The target, a plasmid stabilization system protein from Bacteroidota, poses a problem of mixed chemistry. Its site spreads aliphatic and aromatic side chains across helices and a strand, among charges of both signs, so a binder must cover greasy surface while satisfying polar neighbours.

The target sequence: MEIILVWSQLAERQLRSIYDYYYVKASPSVAKKLTNRIVRKVSILEENPLIGQKEELLVDYTEDYRYLVEGNYKIVYWIQKQTITIAAIFDCRQNPVEMKNIT

The starting nanobody: QVQLQESGGGLVQPGGSLRLSCAASGFTIGDHIMSWVRQAPGEGREWVSSIIPFIDSTFYAKSVKGRFTIARDNVKNTLYLLMDSLKSDDTAVYYCAKARGWRSALADSWGQGTQVTVSS

Computed backbone of the complex, before any changes:
């Protein structure tokens, strides 16, 4: 049974924003390395969909939201059958209220 | 409007090589996850490879890893699949796809396909 991994438009924009930020602040090499680490962390879900922790701030939603951490970034995803949706990528130091905007 | 045009398929002997091309218009491939998907006769579509446009991360199906290479040329807005060490099991119609992820044959758009036939 093959796992389907999908990125939300929000998560794609956030990954791009992270890349663009470090491209300017540091270098293209740093931006590529950081965002590649995030993408590779996401790829772990292909073999272990339930590896992430339950997201307590989203417990009131019908979807089973979970997260992974890579460096300063929290990768929020949810699972339905064989589909994993990468919902958002937040800086771990951000205000928790912002995570409720992913819906 | 999104258009994808595959080319470069053909007849090749086992162990041979081919380079497939996919010319894109109506969107910038550098902004999207792009995939190659194939379909053998009588089978469903099978995901082959994906590339993450702005960070060059690539992913491959186990059956092709080490033999196939996905690449892109952002200037030409063209996606490539470099296929080495071809086997008869690689015979299929190959599709270029505008995708939102990998390990999935589902896509927002794909082209007409190009036939690859590996036979002695």
């Amino acid at each position: 049974m093959e796992i389907i991994l999908v990125w939300s438009q929000l998560a794609e924009r956030q990954l791009r924003s992270i890349y663009d930020y470090y491209y300017v602040k540091a270098s293209p090499s740093v931006a590529k390395k950081l965002t590649n680490r995030i993408v590779r962390k996401v790829s772990i879900l292909e073999e272990n969909p339930l590896i992430g922790q339950k997201e307590e701030l989203l417990v009131d939603y019908t979807e089973d939201y979970r997260y992974l951490v890579e460096g300063n970034y929290k990768i929020v995803y949810w699972i339905q059958k064989q589909t994993i949706t990468i919902a958002a990528i937040f800086d771990c130091r951000q205000n928790p209220v912002e995570m409720k905007n992913i819906t | 409007q999104v258009q994808l045009q595959e080319s470069g398929g053909g007849l090749v002997q086992p162990g041979g090589s081919l380079r497939l091309s996919c010319a894109a218009s109506g969107f910038t491939i550098g902004d999207h996850i792009m995939s190659w998907v194939r379909q053998a006769p009588g089978e469903g579509r099978e995901w082959v490879s994906s590339i993450i446009p702005f960070i060059d991360s690539t992913f491959y199906a186990k059956s092709v890893k080490g033999r196939f290479t996905i690449a892109r040329d952002n200037v030409k807005n063209t996606l490539y699949l470099l296929m080495d060490s071809l086997k008869s099991d690689d015979t299929a119609v190959y599709y270029c796809a505008k995708a939102r992820g990998w390990r999935s044959a589902l896509a927002d758009s794909w082209g007409q396909g190009t036939q690859v036939t590996v036979s002695s």

All structures and effects on binding described here come from a prediction model, not from laboratory measurement. Numbering is sequential along each chain and follows no antibody scheme. Each variant is made from the parent, the best design so far.

The first variant changes phenylalanine 59 to leucine in CDR2 and glycine 101 to methionine in CDR3. The ring rests on target Val39, and the glycine grazes target Leu5. Engineered into the parent, these changes loosen predicted binding. No reliable pose emerges, so neither can be singled out.

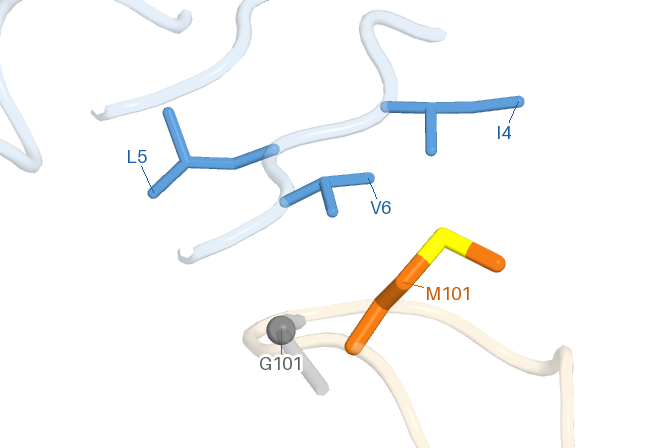
Glycine 101 to methionine near target Ile4, Leu5 and Val6, with old side chain gray, new orange and target blue. In every panel, a dashed line is a polar contact in that particular model; the description keeps to bonds found in a majority of the models.

Next come phenylalanine 54 to tyrosine, in CDR2 against target Leu15, Arg16 and Tyr19, and alanine 107 to tyrosine, at a CDR3 position without steady contact. If tested, this pair should come out behind the parent. Its placement is uncertain, and either the hydroxyl or the added ring could be responsible.

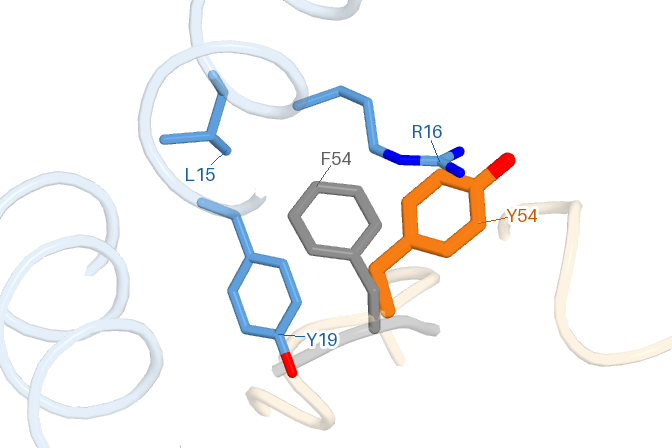
Phenylalanine 54 to tyrosine beside target Leu15, Arg16 and Tyr19.

A broader variant combines phenylalanine 54 to threonine, threonine 58 to isoleucine, phenylalanine 59 to tyrosine and arginine 103 to tyrosine. Both phenylalanines cover target helices, Thr58 has no steady partner, and Arg103 forms a salt bridge with target Glu46. This is a weaker predicted binder than the parent, with no settled pose. Giving up ring packing and a charge pair plausibly contributes.

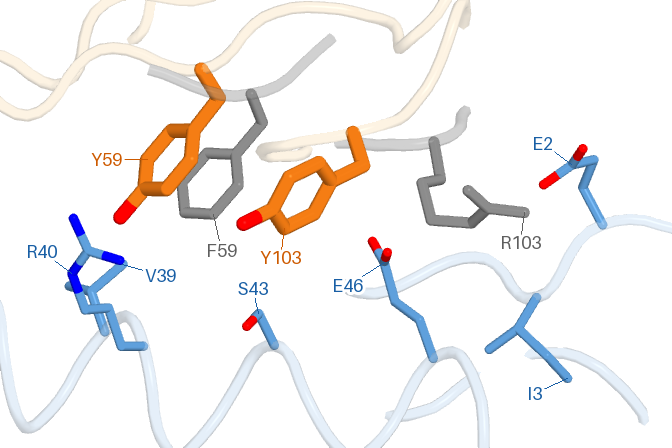
Arginine 103 to tyrosine and phenylalanine 59 to tyrosine near target Val39, Ser43 and Glu46.

Isoleucine 33 to threonine, in CDR1, and phenylalanine 59 to glutamine replace side chains lying on target Trp7 and Val39, respectively. The binder with both is predicted to underperform the parent. It cannot be placed confidently, but polar groups probably cover these hydrophobic spots poorly.

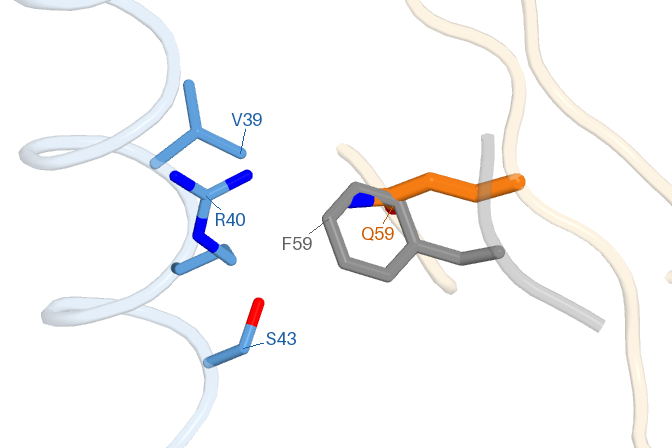
Phenylalanine 59 to glutamine near target Val39, Arg40 and Ser43.

CDR3 then takes arginine 100 to methionine, glycine 101 to tyrosine, tryptophan 102 to isoleucine and arginine 103 to lysine. In the parent, Arg100 pairs backbones with target Trp7, Trp102 covers target Leu5, Trp7 and Val39, and both Trp102 and Arg103 engage target Glu46. By the model's reckoning, this variant is the weaker binder. Its geometry is unresolved, and so extensive a rewrite may reshape the loop.

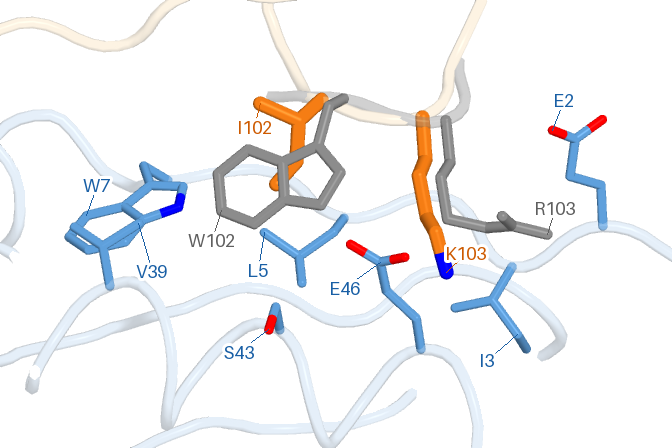
Tryptophan 102 to isoleucine and arginine 103 to lysine, overlaid on the parent's pose near target Trp7 and Glu46.

Isoleucine 33 to lysine and tryptophan 102 to lysine both alter residues touching target Trp7. With them, the model suggests, the binder may well hold the target less avidly. No dependable pose results, though burying charges against an aromatic ring would likely be costly.

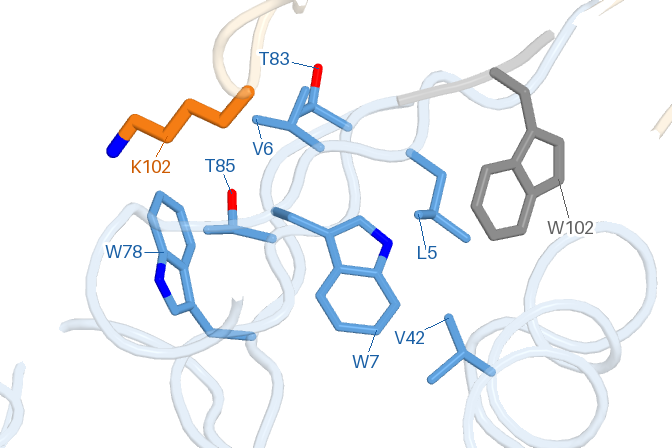
Tryptophan 102 to lysine, overlaid on the parent's pose near target Leu5, Trp7 and Val42.

Phenylalanine 54 to arginine and tryptophan 102 to arginine replace the rings against target Tyr19 and Trp7, respectively. Built into the parent, they weaken modelled binding. The new contacts are unknown, but the arginine at 54 could be repelled by target Arg16.

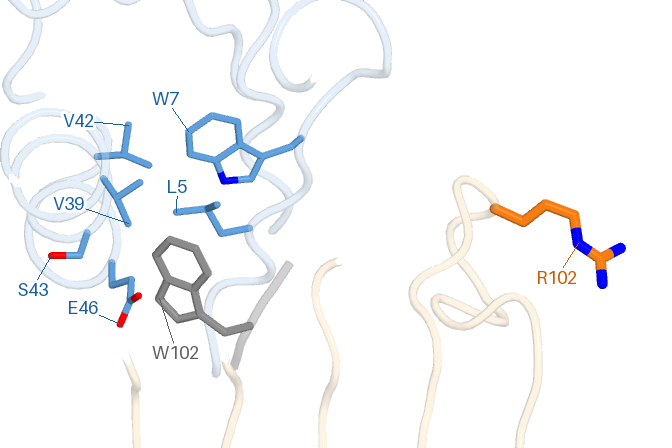
Tryptophan 102 to arginine, overlaid on the parent's pose near target Trp7, Val39 and Glu46.

Aspartate 31 to tryptophan removes CDR1's salt bridge to target Arg16, while tryptophan 102 to valine shrinks the residue over target Leu5 and Trp7. This variant is expected to finish behind the parent. Without a trustworthy pose, lost charge pairing and lost coverage are both candidate causes.

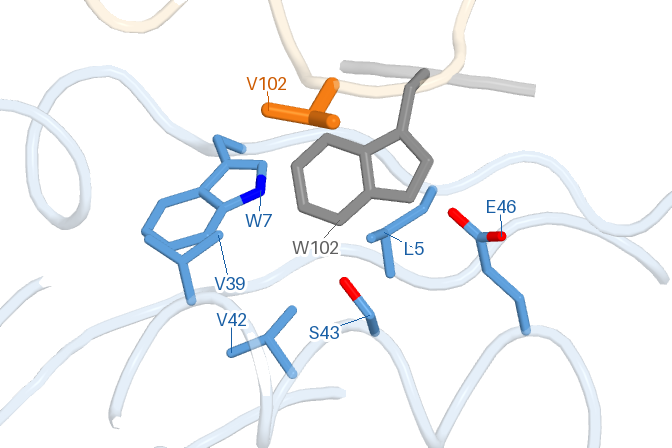
Tryptophan 102 to valine near target Leu5, Trp7 and Val39.

Phenylalanine 54 to tryptophan enlarges the ring on target Leu15, Arg16 and Tyr19, and glycine 101 to aspartate adds charge beside target Leu5. The variant is computed to bind more weakly than the parent. Its docking is unclear; crowding or reduced loop flexibility might explain the loss.

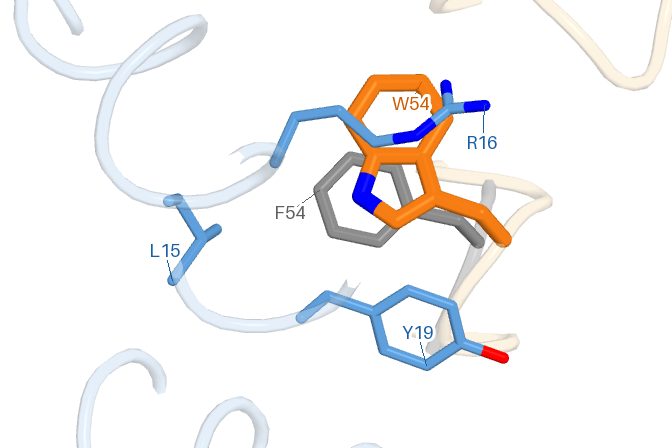
Phenylalanine 54 to tryptophan beside target Leu15, Arg16 and Tyr19.

Within CDR2, isoleucine 52 to tyrosine enlarges a residue brushing target Val39, and serine 57 to glycine removes a hydroxyl bonded to target Asn36. This binder falls short of the parent in the prediction. No clear arrangement appears, but the missing hydrogen bond and extra bulk could each matter.

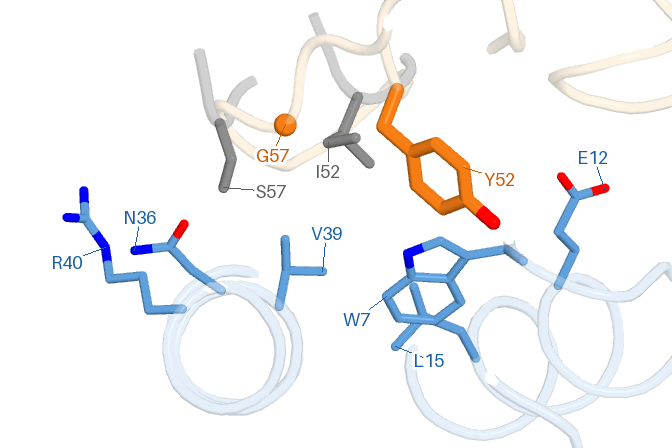
Isoleucine 52 to tyrosine and serine 57 to glycine near target Trp7, Asn36 and Val39.

Glycine 30 to aspartate comes alone, at a CDR1 position with no steady contact. The model rates it a stronger binder than the parent, and it is carried forward. Asp30 makes a backbone hydrogen bond with target Arg16, and binder Ile33 gains one with target Glu12. The aspartate may settle the loop against this helix, its charge suiting the nearby arginine.

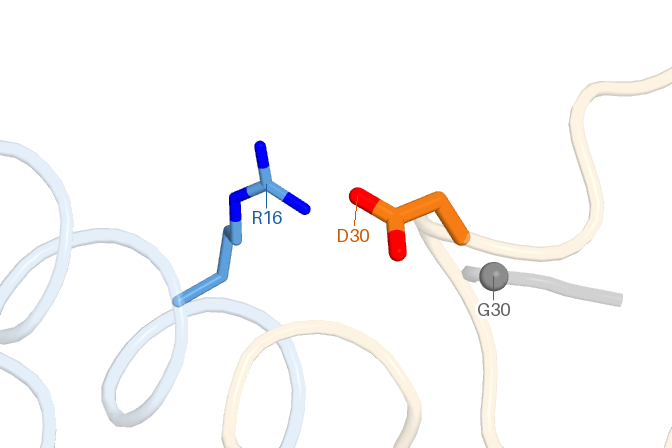
Glycine 30 to aspartate beside target Arg16.

Alanine 107 to tyrosine now returns alone, the alanine still lacking a steady partner. With it, the binder is predicted to hold the target far less avidly. There is no credible pose, and contacts offer no explanation; an indirect effect on this version of CDR3 is possible.

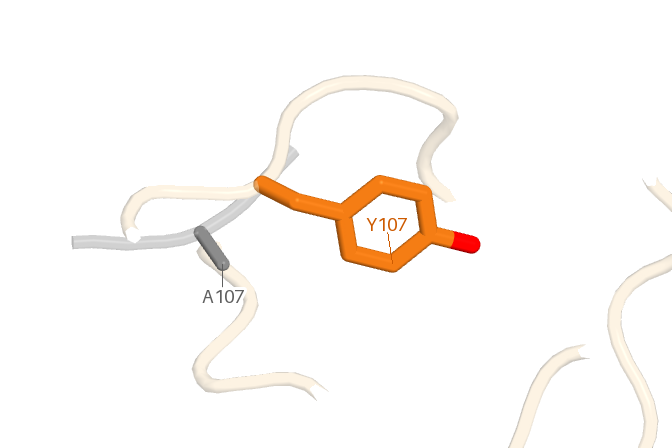
Alanine 107 to tyrosine, with no target residue close enough to draw.

Another variant joins phenylalanine 54 to leucine, isoleucine 55 to lysine, aspartate 56 to glutamate and glycine 101 to lysine. Phe54 and Ile55 share target Tyr19, Ile55 and Asp56 meet target Lys32, and Gly101 skims the target strand. Together the changes greatly loosen predicted binding. The pose is indeterminate, but Lys55 may trade hydrophobic packing for repulsion from target Lys32.

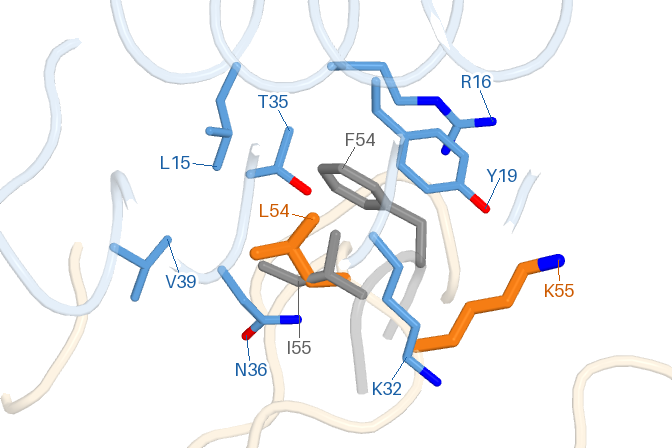
Phenylalanine 54 to leucine and isoleucine 55 to lysine, overlaid on the parent's pose near target Tyr19 and Lys32.

Isoleucine 29 to leucine, without steady contact in CDR1, accompanies phenylalanine 54 to tyrosine, against target Leu15, Arg16 and Tyr19. The pair is expected to come out ahead of the parent, and both are kept. Tyr54 retains target Arg16 and Tyr19, Leu29 stays unengaged, and binder Trp102 picks up target Val42. A subtle repositioning may help, though neither change is isolated. The earlier loss with Tyr54 may have reflected its companion, Tyr107.

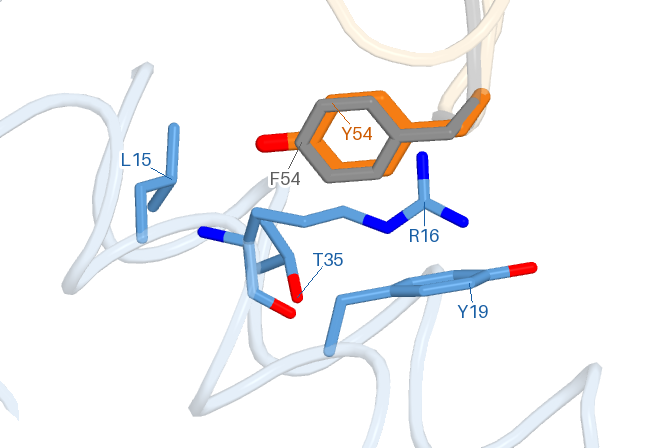
Phenylalanine 54 to tyrosine among target Leu15, Arg16, Tyr19 and Thr35.

Tyrosine 54 to leucine removes the ring from target Arg16 and Tyr19, while serine 104 to asparagine alters a CDR3 residue lightly touching target Ile4, Leu5 and Val6. The variant is a far weaker predicted binder than the parent. It finds no convincing pose; leucine may lack the flat face this helix seems to prefer, or asparagine may crowd the strand.

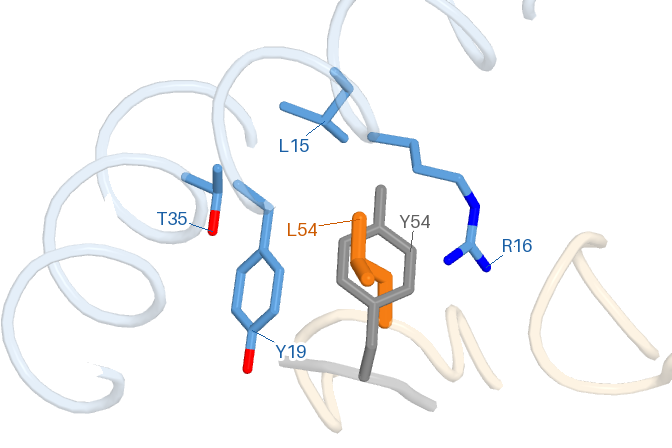
Tyrosine 54 to leucine beside target Arg16 and Tyr19.

Next are phenylalanine 59 to tryptophan, alanine 99 to glycine, glycine 101 to asparagine and alanine 107 to tyrosine. Phe59 lies on target Val39, Ala99 grazes target Glu12, Gly101 skims the strand, and Ala107 has no steady contact. This binder is predicted to outbind the parent and replaces it. Trp59 keeps target Val39 and hydrogen bonds to target Ser43, Asn101 meets target Val6, and Gly99 and Tyr107 add no contacts. Binder Asp31 now leans on target Arg16, and Arg100 settles against target Trp7 and bonds to target Glu12. Binder Trp102 releases target Trp7, Val42 and the Leu5 backbone. CDR3 appears to rearrange, which could explain why Tyr107 is now tolerated.

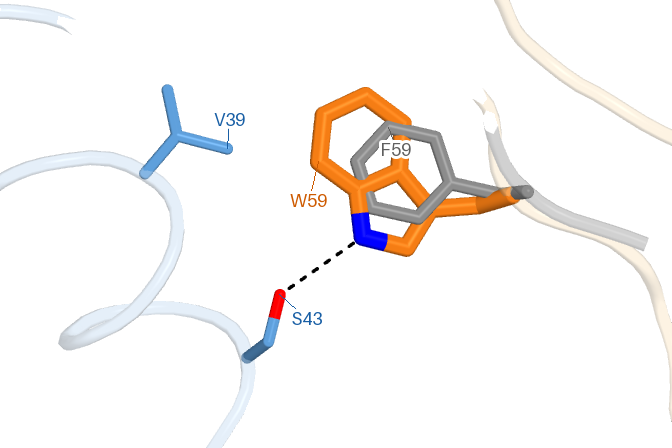
Phenylalanine 59 to tryptophan beside target Val39 and Ser43.

Tyrosine 54 to phenylalanine removes a hydroxyl by target Arg16 and Tyr19, and asparagine 101 to serine shortens the residue on target Val6. By the model's reckoning, this variant binds far more weakly than the parent, and its pose is unreliable. Earlier parents docked with Phe54, which casts suspicion on Ser101 without isolating it.

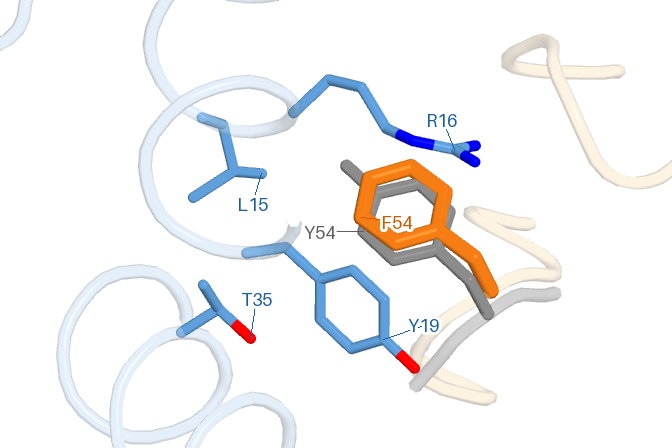
Tyrosine 54 to phenylalanine beside target Arg16 and Tyr19.

Tryptophan 59 to phenylalanine alters the contact with target Val39 and Ser43, while aspartate 108 to glycine removes a CDR3 charge with no steady target partner. With both, the binder may well bind more avidly, the model suggests, and it becomes the parent. Phe59 keeps only target Val39, and binder Arg100 gains packing against target Leu5. The bond to target Ser43 seems dispensable, and glycine may let the loop settle.

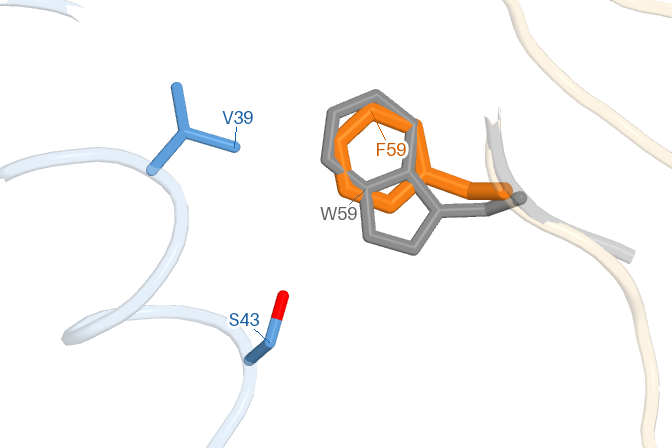
Tryptophan 59 to phenylalanine beside target Val39 and Ser43.

Isoleucine 33 to threonine changes the residue on target Trp7 and Glu12, and tyrosine 107 to asparagine changes one brushing target Gln9. Introduced into the parent, they loosen predicted binding. Thr33 merely grazes target Glu12, Asn107 has no steady contact, and binder Arg100 loses its packing on target Leu5. Uncovering target Trp7 is a likely cause, consistent with the other losses involving position 33.

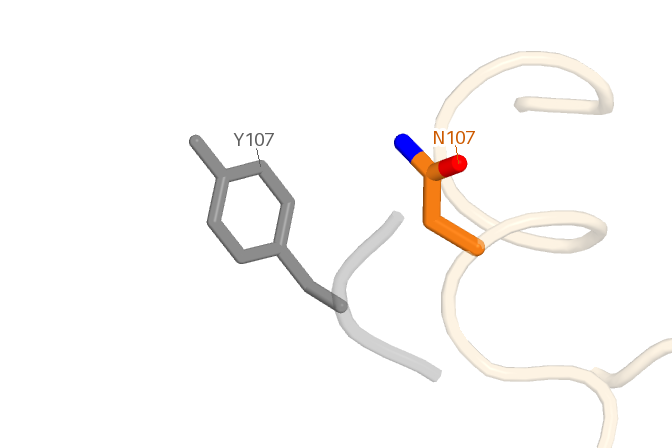
Tyrosine 107 to asparagine, with the parent overlaid on the new pose and no target residue close enough to draw.

The best design overall is therefore the parent carrying Leu29, Asp30, Tyr54, Gly99, Asn101, Tyr107 and Gly108, with Phe59 restored. It is predicted to bind far better than the start, through a confidently modelled interface.

Its sequence: QVQLQESGGGLVQPGGSLRLSCAASGFTLDDHIMSWVRQAPGEGREWVSSIIPYIDSTFYAKSVKGRFTIARDNVKNTLYLLMDSLKSDDTAVYYCAKGRNWRSALYGSWGQGTQVTVSS

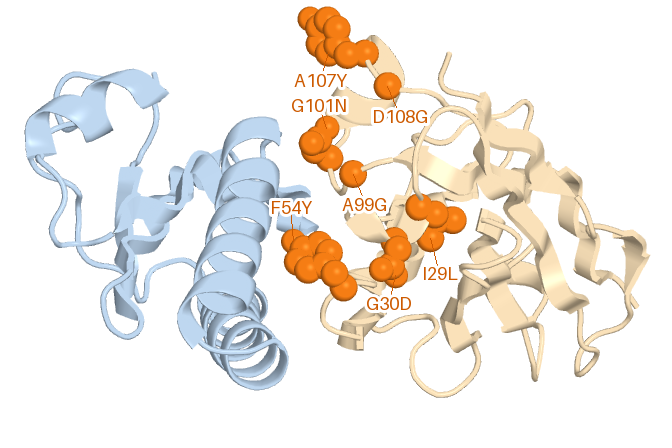
The final complex, with target pale blue, binder pale orange and side chains that differ from the start as orange spheres.

On the target's helices, the predictions favor hydrophobic cover edged with polar partners. The binder's Tyr54 lies on target Arg16 and Tyr19, its aliphatic Ile55 spans target Tyr19 and Thr35, and its Ile52 and Phe59 cover target Val39. Around them, binder Asp31, Asp56 and Lys62 pair with target Arg16, Lys32 and Glu47, and binder Ser57 bonds to target Asn36. Binder Asp30 is the only gain isolated by a single change. Framework Glu46 remains near target Glu2, a pairing of like charges that no variant addresses.

Along the strand, they favor hydrophobic Ile33 on target Trp7, Asn101 on target Val6, and Arg100 reaching across target Leu5 and Trp7 to target Glu46. Binder Trp102 is not among the final main contacts, yet every variant replacing it loses. The predictions argue against polar residues at binder position 33, nonaromatic ones at 54 and 59, and bulk added alone at 107. Most of this evidence comes from combined changes, so each preference may depend on the loops around it.